Substitutions in a nanobody against a bacterial HEAT repeat protein

The target, a bacterial HEAT repeat domain-containing protein: MPITMQQVLAEIDKDEPSYEALALLGPEALPHLQLIAEADDPLKSSKAVYAASLIGGAGAVEVLRKAADHHDPQVRIAVAQGLQNLAAVAPTDLVMKSLNDHDSGVRKLALMTAGKLNRADFKQRITAIAQGDPEEHLRKAASVAAKKLEVR

The starting nanobody: QVQLQESGGGLVQAGGSLRLSCAASGTTSSIEYTGWYRQAPGKEREFVAAITSIGITLYADSVKGRFTISRDNAKNTVYLQMNSLKPEDTAVYYCAVLTRGPSGSDYTEYWGQGTQVTVSS

This is the structural model for those sequences.
């Protein structure tokens, strides 16, 4: 049976979705997840973005790339968090875009992701956040992330 | 305009368990992220665990496998179940939420007052 939008929504509409179950649907779910990610329902769109990141592949990167321009920072937070699941193939430009977001929540999740990815590409921006971000909690979080990058 | 009430701290022997609660009131529908942080005497405050509005959990490496964060959406309460506690877990534990600011488009962070956890040898 082909993967249907109804199968995807049945999980997305749960208060506590199983993102592992969504990921097991595989790449055939990505067109449905992209439609949900583009809809004007930030909570559902965020769930769809995260689910796409667990599936992975070029289709998932495209879902995240488009969602990185979403007007609602809740959806852009899901992009920042989902980049972690792409691991070594997470596009540097998307991680940097999230680290430069004007929303402090997006930058917070991007810092956590950048720390997990542990790539030298992010060091200069993370250091700049540690020294000058308007939000104290981000300066502290960036200091921790920068120390992890220095160890490696 | 969010108020946070932390509870569940106390004294426990090593190997024991505690469950911390962070109850949120006020404008709670816009909370994106609830996190637990801790600060031991003479140390920097450090991240412990968090849960996002879509149910994704995050843990510091030092607590993975021992601590579990969970959420009761009906009660606007986030829990931190702390098992296999060690003296090194001794700290004041703070909850913090990331919620939308007055403009409604940008997030800002609010902090609780903290609860003491003491783990004796």

The site is a largely helical face of the target. The binder's CDR2 lies against target Tyr19, Lys47 and Tyr50, CDR1 reaches Gln74, Ile77 and Leu109, and CDR3 runs from Asp72 to Lys108 and His137. Numbering is sequential along each chain, not Kabat or IMGT. All structures and outcomes here are a model's best guesses, with nothing measured. Each round modifies the working design, meaning the best so far.

Round 1. Y107F+E109P changes CDR3, where Tyr107 rests on target Pro73, Ile77 and Gly105, and Glu109 bonds with target Lys108 and His137. The predicted result is a large setback, with no reliable binding mode. Proline removes a charge and constrains the backbone, a plausible cause, but the lost tyrosine hydroxyl could also matter.

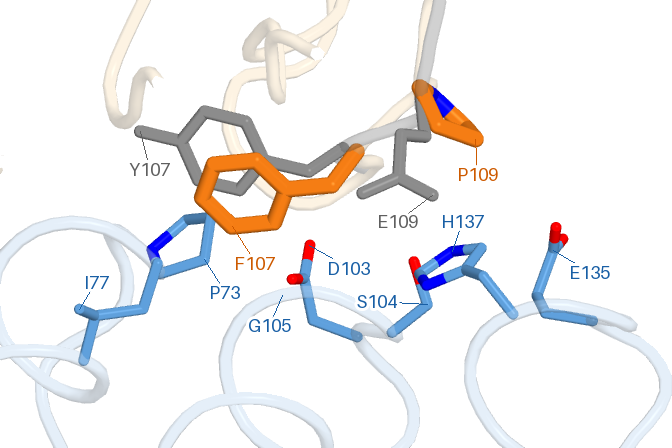
Y107F+E109P overlaid near target Pro73, Ile77 and His137, with old side chains gray, new ones orange and target residues blue. Each close-up shows one of several predicted models, with close polar atoms joined by dashes; the discussion ignores those that don't recur across predictions.

Round 2. T52Y replaces a CDR2 threonine that only grazes target Gln81. The binder is expected to gain affinity, and Tyr52 is kept. The ring lies against target Gln81 and Leu109, probably covering surface that threonine cannot reach. Elsewhere, binder Tyr33, Glu44 and Arg45 gain contacts with target Lys108, Val144 and His137 respectively, while binder Leu58, Tyr107 and Glu109 lose some packing.

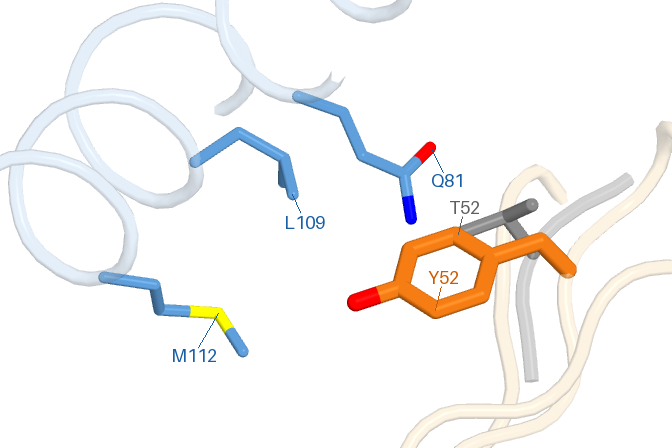
T52Y with target Gln81, Leu109 and Met112.

Round 3. E109D shortens the acid paired with target Lys108. For predicted binding, this is strongly detrimental, and the model cannot place the binder with confidence. Reduced reach is a possible reason, though there are no contacts to confirm it.

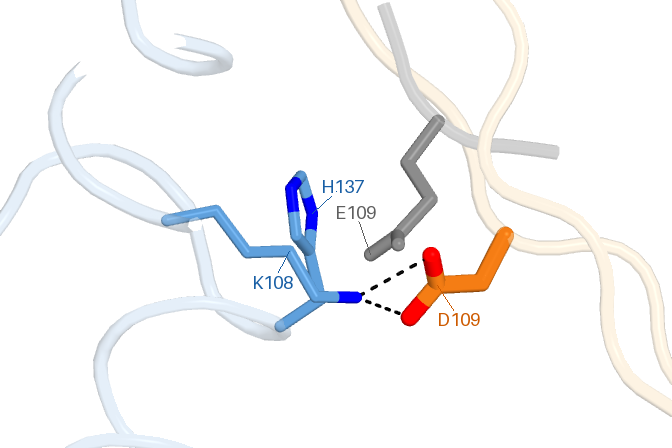
E109D with target Lys108 and His137.

Round 4. Y52R+I54F removes the ring on target Gln81 and Leu109, along with an isoleucine nestled among target Tyr19, Ser46, Lys47 and Tyr50. Against the working design, the prediction is far worse, without a dependable pose. Arginine may suit Leu109 poorly, or phenylalanine may crowd its neighbors.

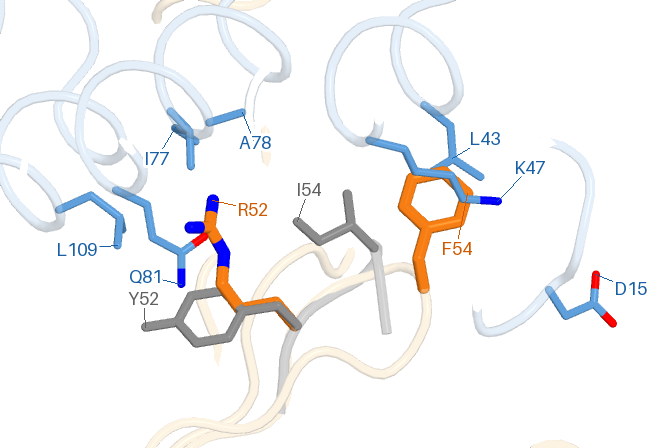
Y52R+I54F overlaid near target Lys47, Gln81 and Leu109.

Round 5. T28I+G55K changes a CDR1 and a CDR2 residue, neither in steady contact with the target. The pair seems to help modelled binding, and both carry forward. Lys55 forms a salt bridge with target Asp15 and leans on Glu16, while Ile28 makes no lasting contact. A positive charge beside that acidic loop is the likelier explanation, though neither substitution is tested alone.

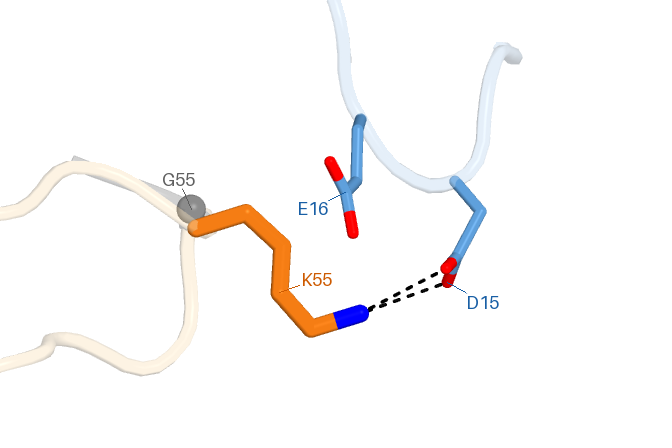
G55K with target Asp15 and Glu16.

Round 6. I56T puts a smaller, polar side chain where CDR2 packs against target Tyr19 and Tyr50. It amounts to a predicted setback. The binder docks differently, with Thr56 on target Leu35 and Glu38. Isoleucine's nonpolar contact with the two rings probably helps hold the original orientation.

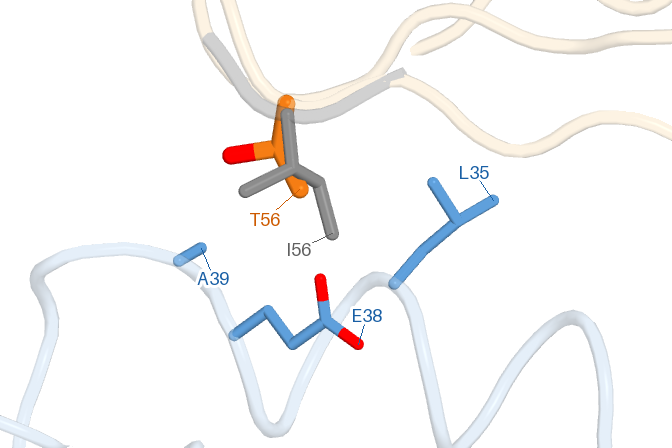
I56T in an overlay with target Leu35, Glu38 and Ala39.

Round 7. E109D returns, now with Ile28 and Lys55 present, at a glutamate that packs against target Lys108 and pairs with its charge. Expected affinity is on a par with the working design, which keeps Glu109. Aspartate preserves both interactions, while a few hydrogen bonds come and go elsewhere. The shorter acid can evidently reach, so length alone cannot explain round 3. The extra contact at Lys55 may make the interface more forgiving.

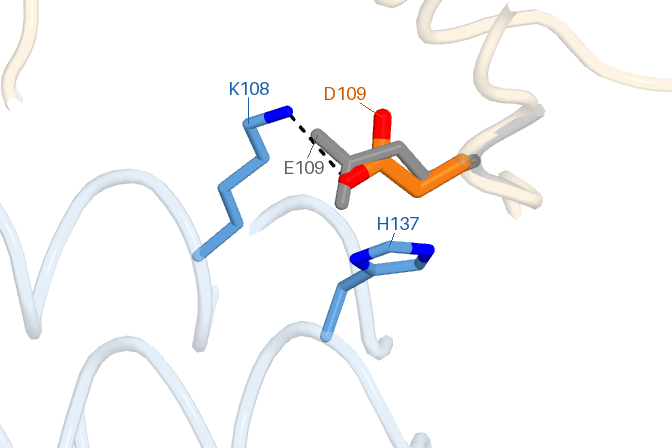
E109D beside target Lys108 and His137.

Round 8. S29L+S105H replaces a CDR1 serine with no steady contact and a CDR3 serine that brushes target Pro73 and Asp103. For computed binding the pair is beneficial, and both join the working design. His105 hydrogen-bonds to the backbone of target His71 and packs against Pro73, as suits a polar ring. Leu29 makes no stable contact, so histidine is the probable contributor, although the two are not separated.

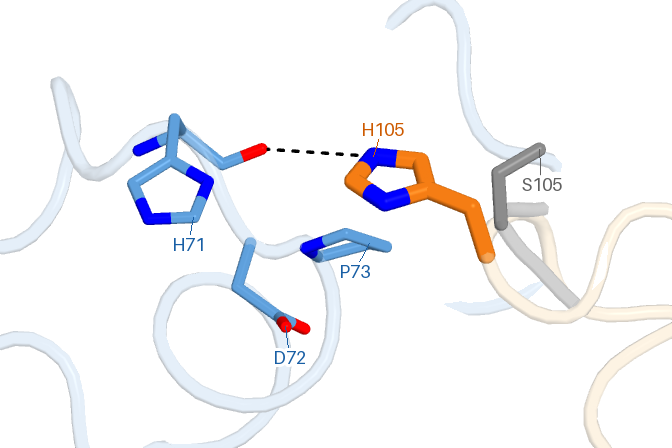
S105H with target His71, Asp72 and Pro73.

Round 9. I54Y+L98Y enlarges Ile54, beside target Lys47 and Tyr50, and Leu98, which sits on target Gly105. The variant comes out far worse in the prediction, and no convincing complex forms. Either ring could be too bulky, since packing against a glycine suggests a close approach to the helix.

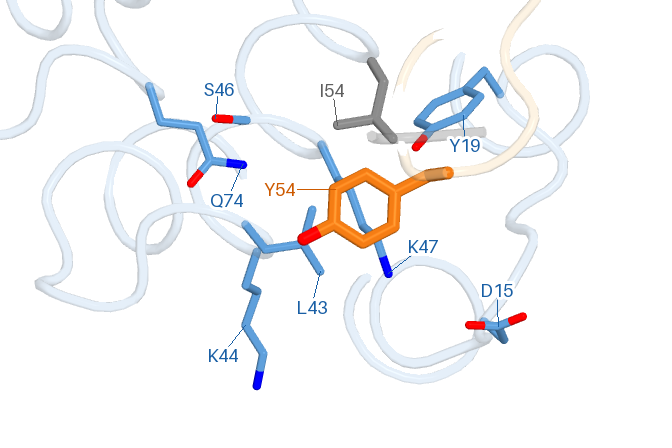
I54Y overlaid near target Tyr19, Ser46 and Lys47.

Round 10. Y52T+R100E takes the ring off target Gln81 and Leu109 and reverses the charge of Arg100, which forms a salt bridge with target Asp72 and a hydrogen bond with Gln74. This seems to hurt modelled binding badly, leaving the placement uncertain. Glutamate could be repelled by Asp72 or nearby Asp103, and lost packing may add to the cost.

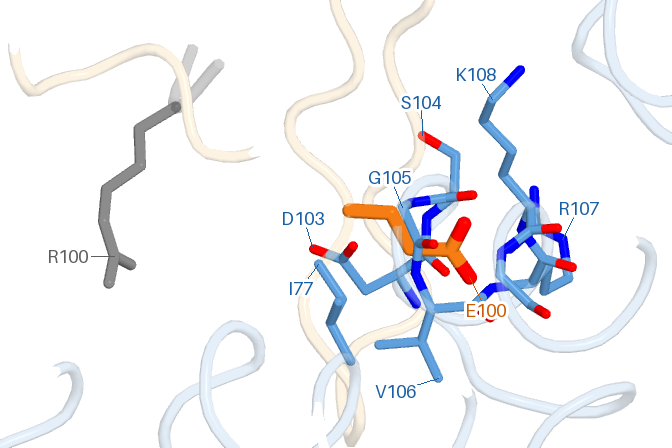
R100E overlaid near target Asp103, Gly105 and Lys108.

Round 11. I54V+Y107A trims Ile54 in its Tyr19–Tyr50 niche and strips the ring from Tyr107, now against target Pro73, Gln74, Ile77 and Asp103. The computed verdict is a large setback, with no trustworthy pose. Both substitutions remove packing surface, alanine much more, but their shares are unknown.

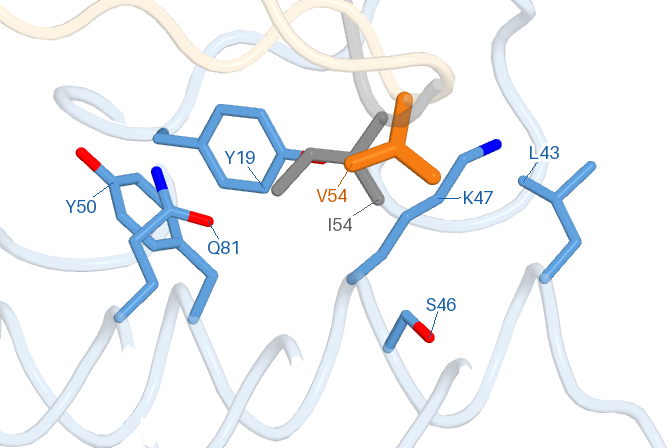
I54V with target Tyr19, Ser46, Lys47 and Tyr50.

Round 12. S53D+R100Y changes two residues that hydrogen-bond to target Gln74, with Arg100 also holding Asp72. The binder is expected to lose much of its affinity, and its position is unresolved. Tyrosine cannot replace the salt bridge, and the added aspartate may be unwelcome near Asp72.

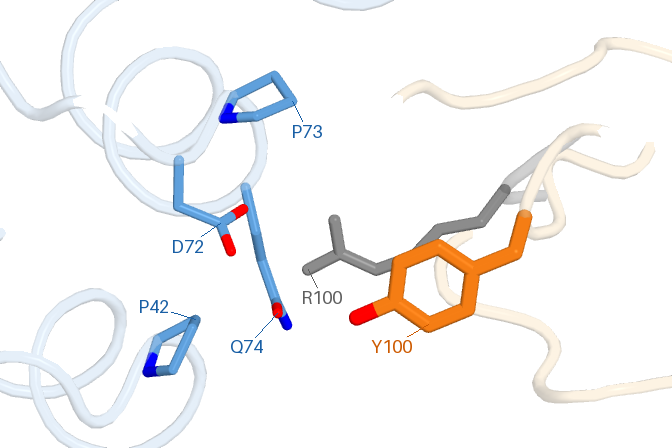
R100Y overlaid near target Asp72, Pro73 and Gln74.

Round 13. Y52T alone removes the ring from target Gln81 and Leu109. For predicted binding it is neutral, and Tyr52 stays. Threonine again just skims Gln81, but binder Ile56 now packs there and Trp111 hydrogen-bonds to target His137, perhaps compensating. Tyrosine thus seems less important than in round 2, and R100E becomes the main suspect for round 10.

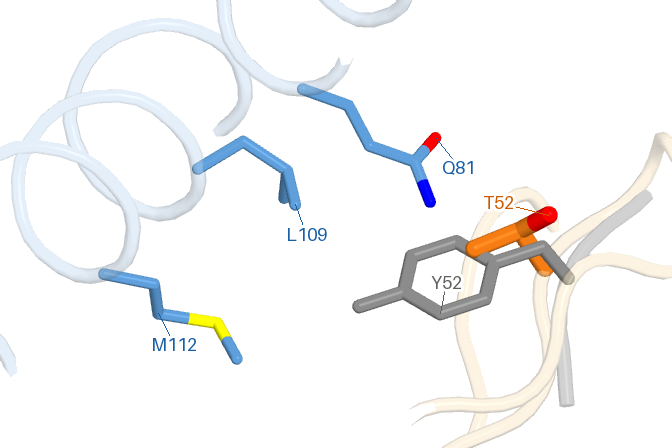
Y52T with target Gln81, Leu109 and Met112.

Round 14. I54M puts an unbranched side chain among target Tyr19, Ser46, Lys47 and Tyr50. The model rates it worse than the working design. Met54 keeps the backbone hydrogen bond to Tyr19 and packs on the other three, but loses the packing against Tyr19 itself. Isoleucine's shape probably fits this spot better.

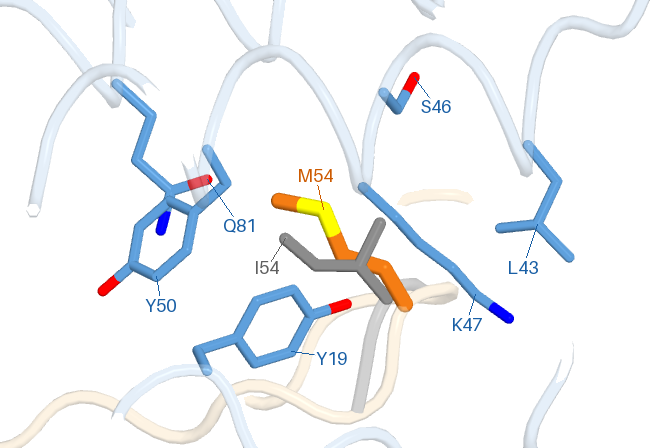
I54M with target Tyr19, Ser46, Lys47 and Tyr50.

Round 15. I54V+L98R shrinks that same isoleucine and puts a charge where Leu98 meets target Gly105. It appears to hurt predicted binding severely. The binder shifts to another patch, where Arg98 pairs with target Glu28 and touches Met1, Leu25 and Gly26, while Val54 has no steady partner. Arginine may be unfavorable near target Lys108 at the original site, though valine could share the blame.

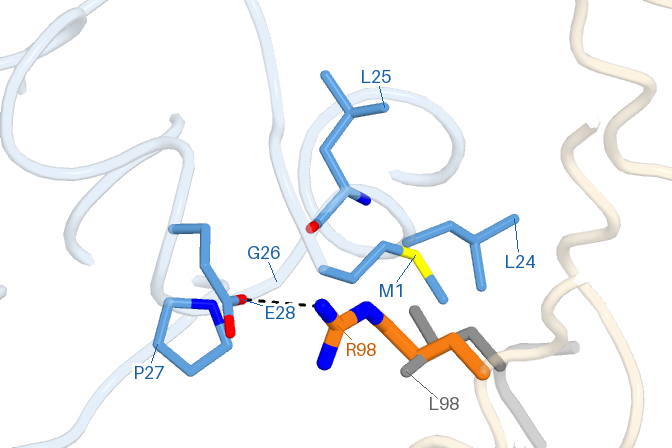
L98R in an overlay with target Met1, Leu25, Gly26 and Glu28.

Round 16. L98F+R100I changes the CDR3 residues on target Gly105 and on Asp72 and Gln74. The prediction is a large setback, with no credible docking. Isoleucine can make neither of arginine's polar bonds, and phenylalanine may crowd the helix.

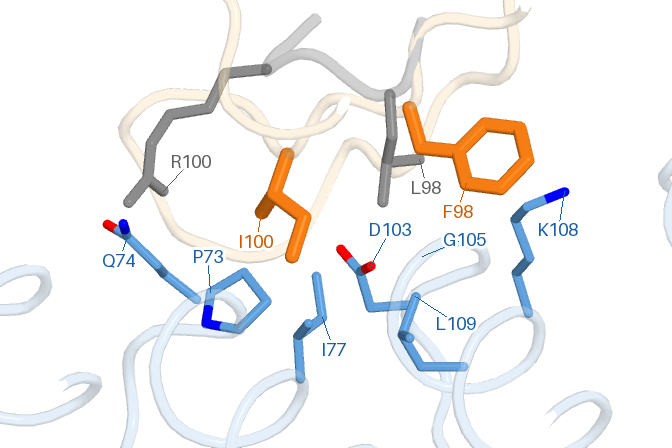
L98F+R100I overlaid near target Gln74, Gly105 and Lys108.

The best design overall comes from round 8 and carries T28I+S29L+T52Y+G55K+S105H. It is predicted to bind far better than the start, with a confidently modelled interface.

Its sequence: QVQLQESGGGLVQAGGSLRLSCAASGTILSIEYTGWYRQAPGKEREFVAAIYSIKITLYADSVKGRFTISRDNAKNTVYLQMNSLKPEDTAVYYCAVLTRGPSGHDYTEYWGQGTQVTVSS

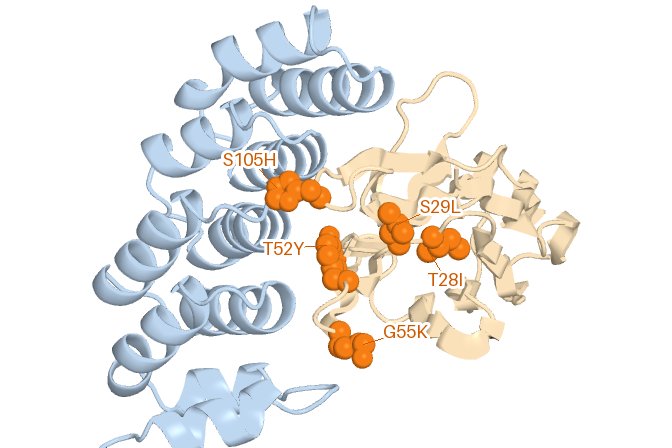
The final complex, with the target pale blue, the binder pale orange and the changed side chains as orange spheres.

For this target, the predictions favor branched nonpolar side chains at binder positions 54 and 56, against target Tyr19 and Tyr50. They also favor complementary charges: Arg100 for target Asp72, Lys55 for target Asp15, and an acid at 109 for target Lys108, with glutamate safer than aspartate. Around target Pro73, the preferred designs carry rings at 105 and 107, and they keep leucine at 98 over target Gly105. Tyrosine at 52 helps early but is replaceable by threonine later.

The predictions argue against making position 56 small and polar, reshaping Ile54, enlarging Leu98, stripping Tyr107 or removing the charge at 100 or 109. The evidence for positions 55, 98, 105 and 107, and for losing either charge, comes from paired substitutions, so hold those preferences more loosely.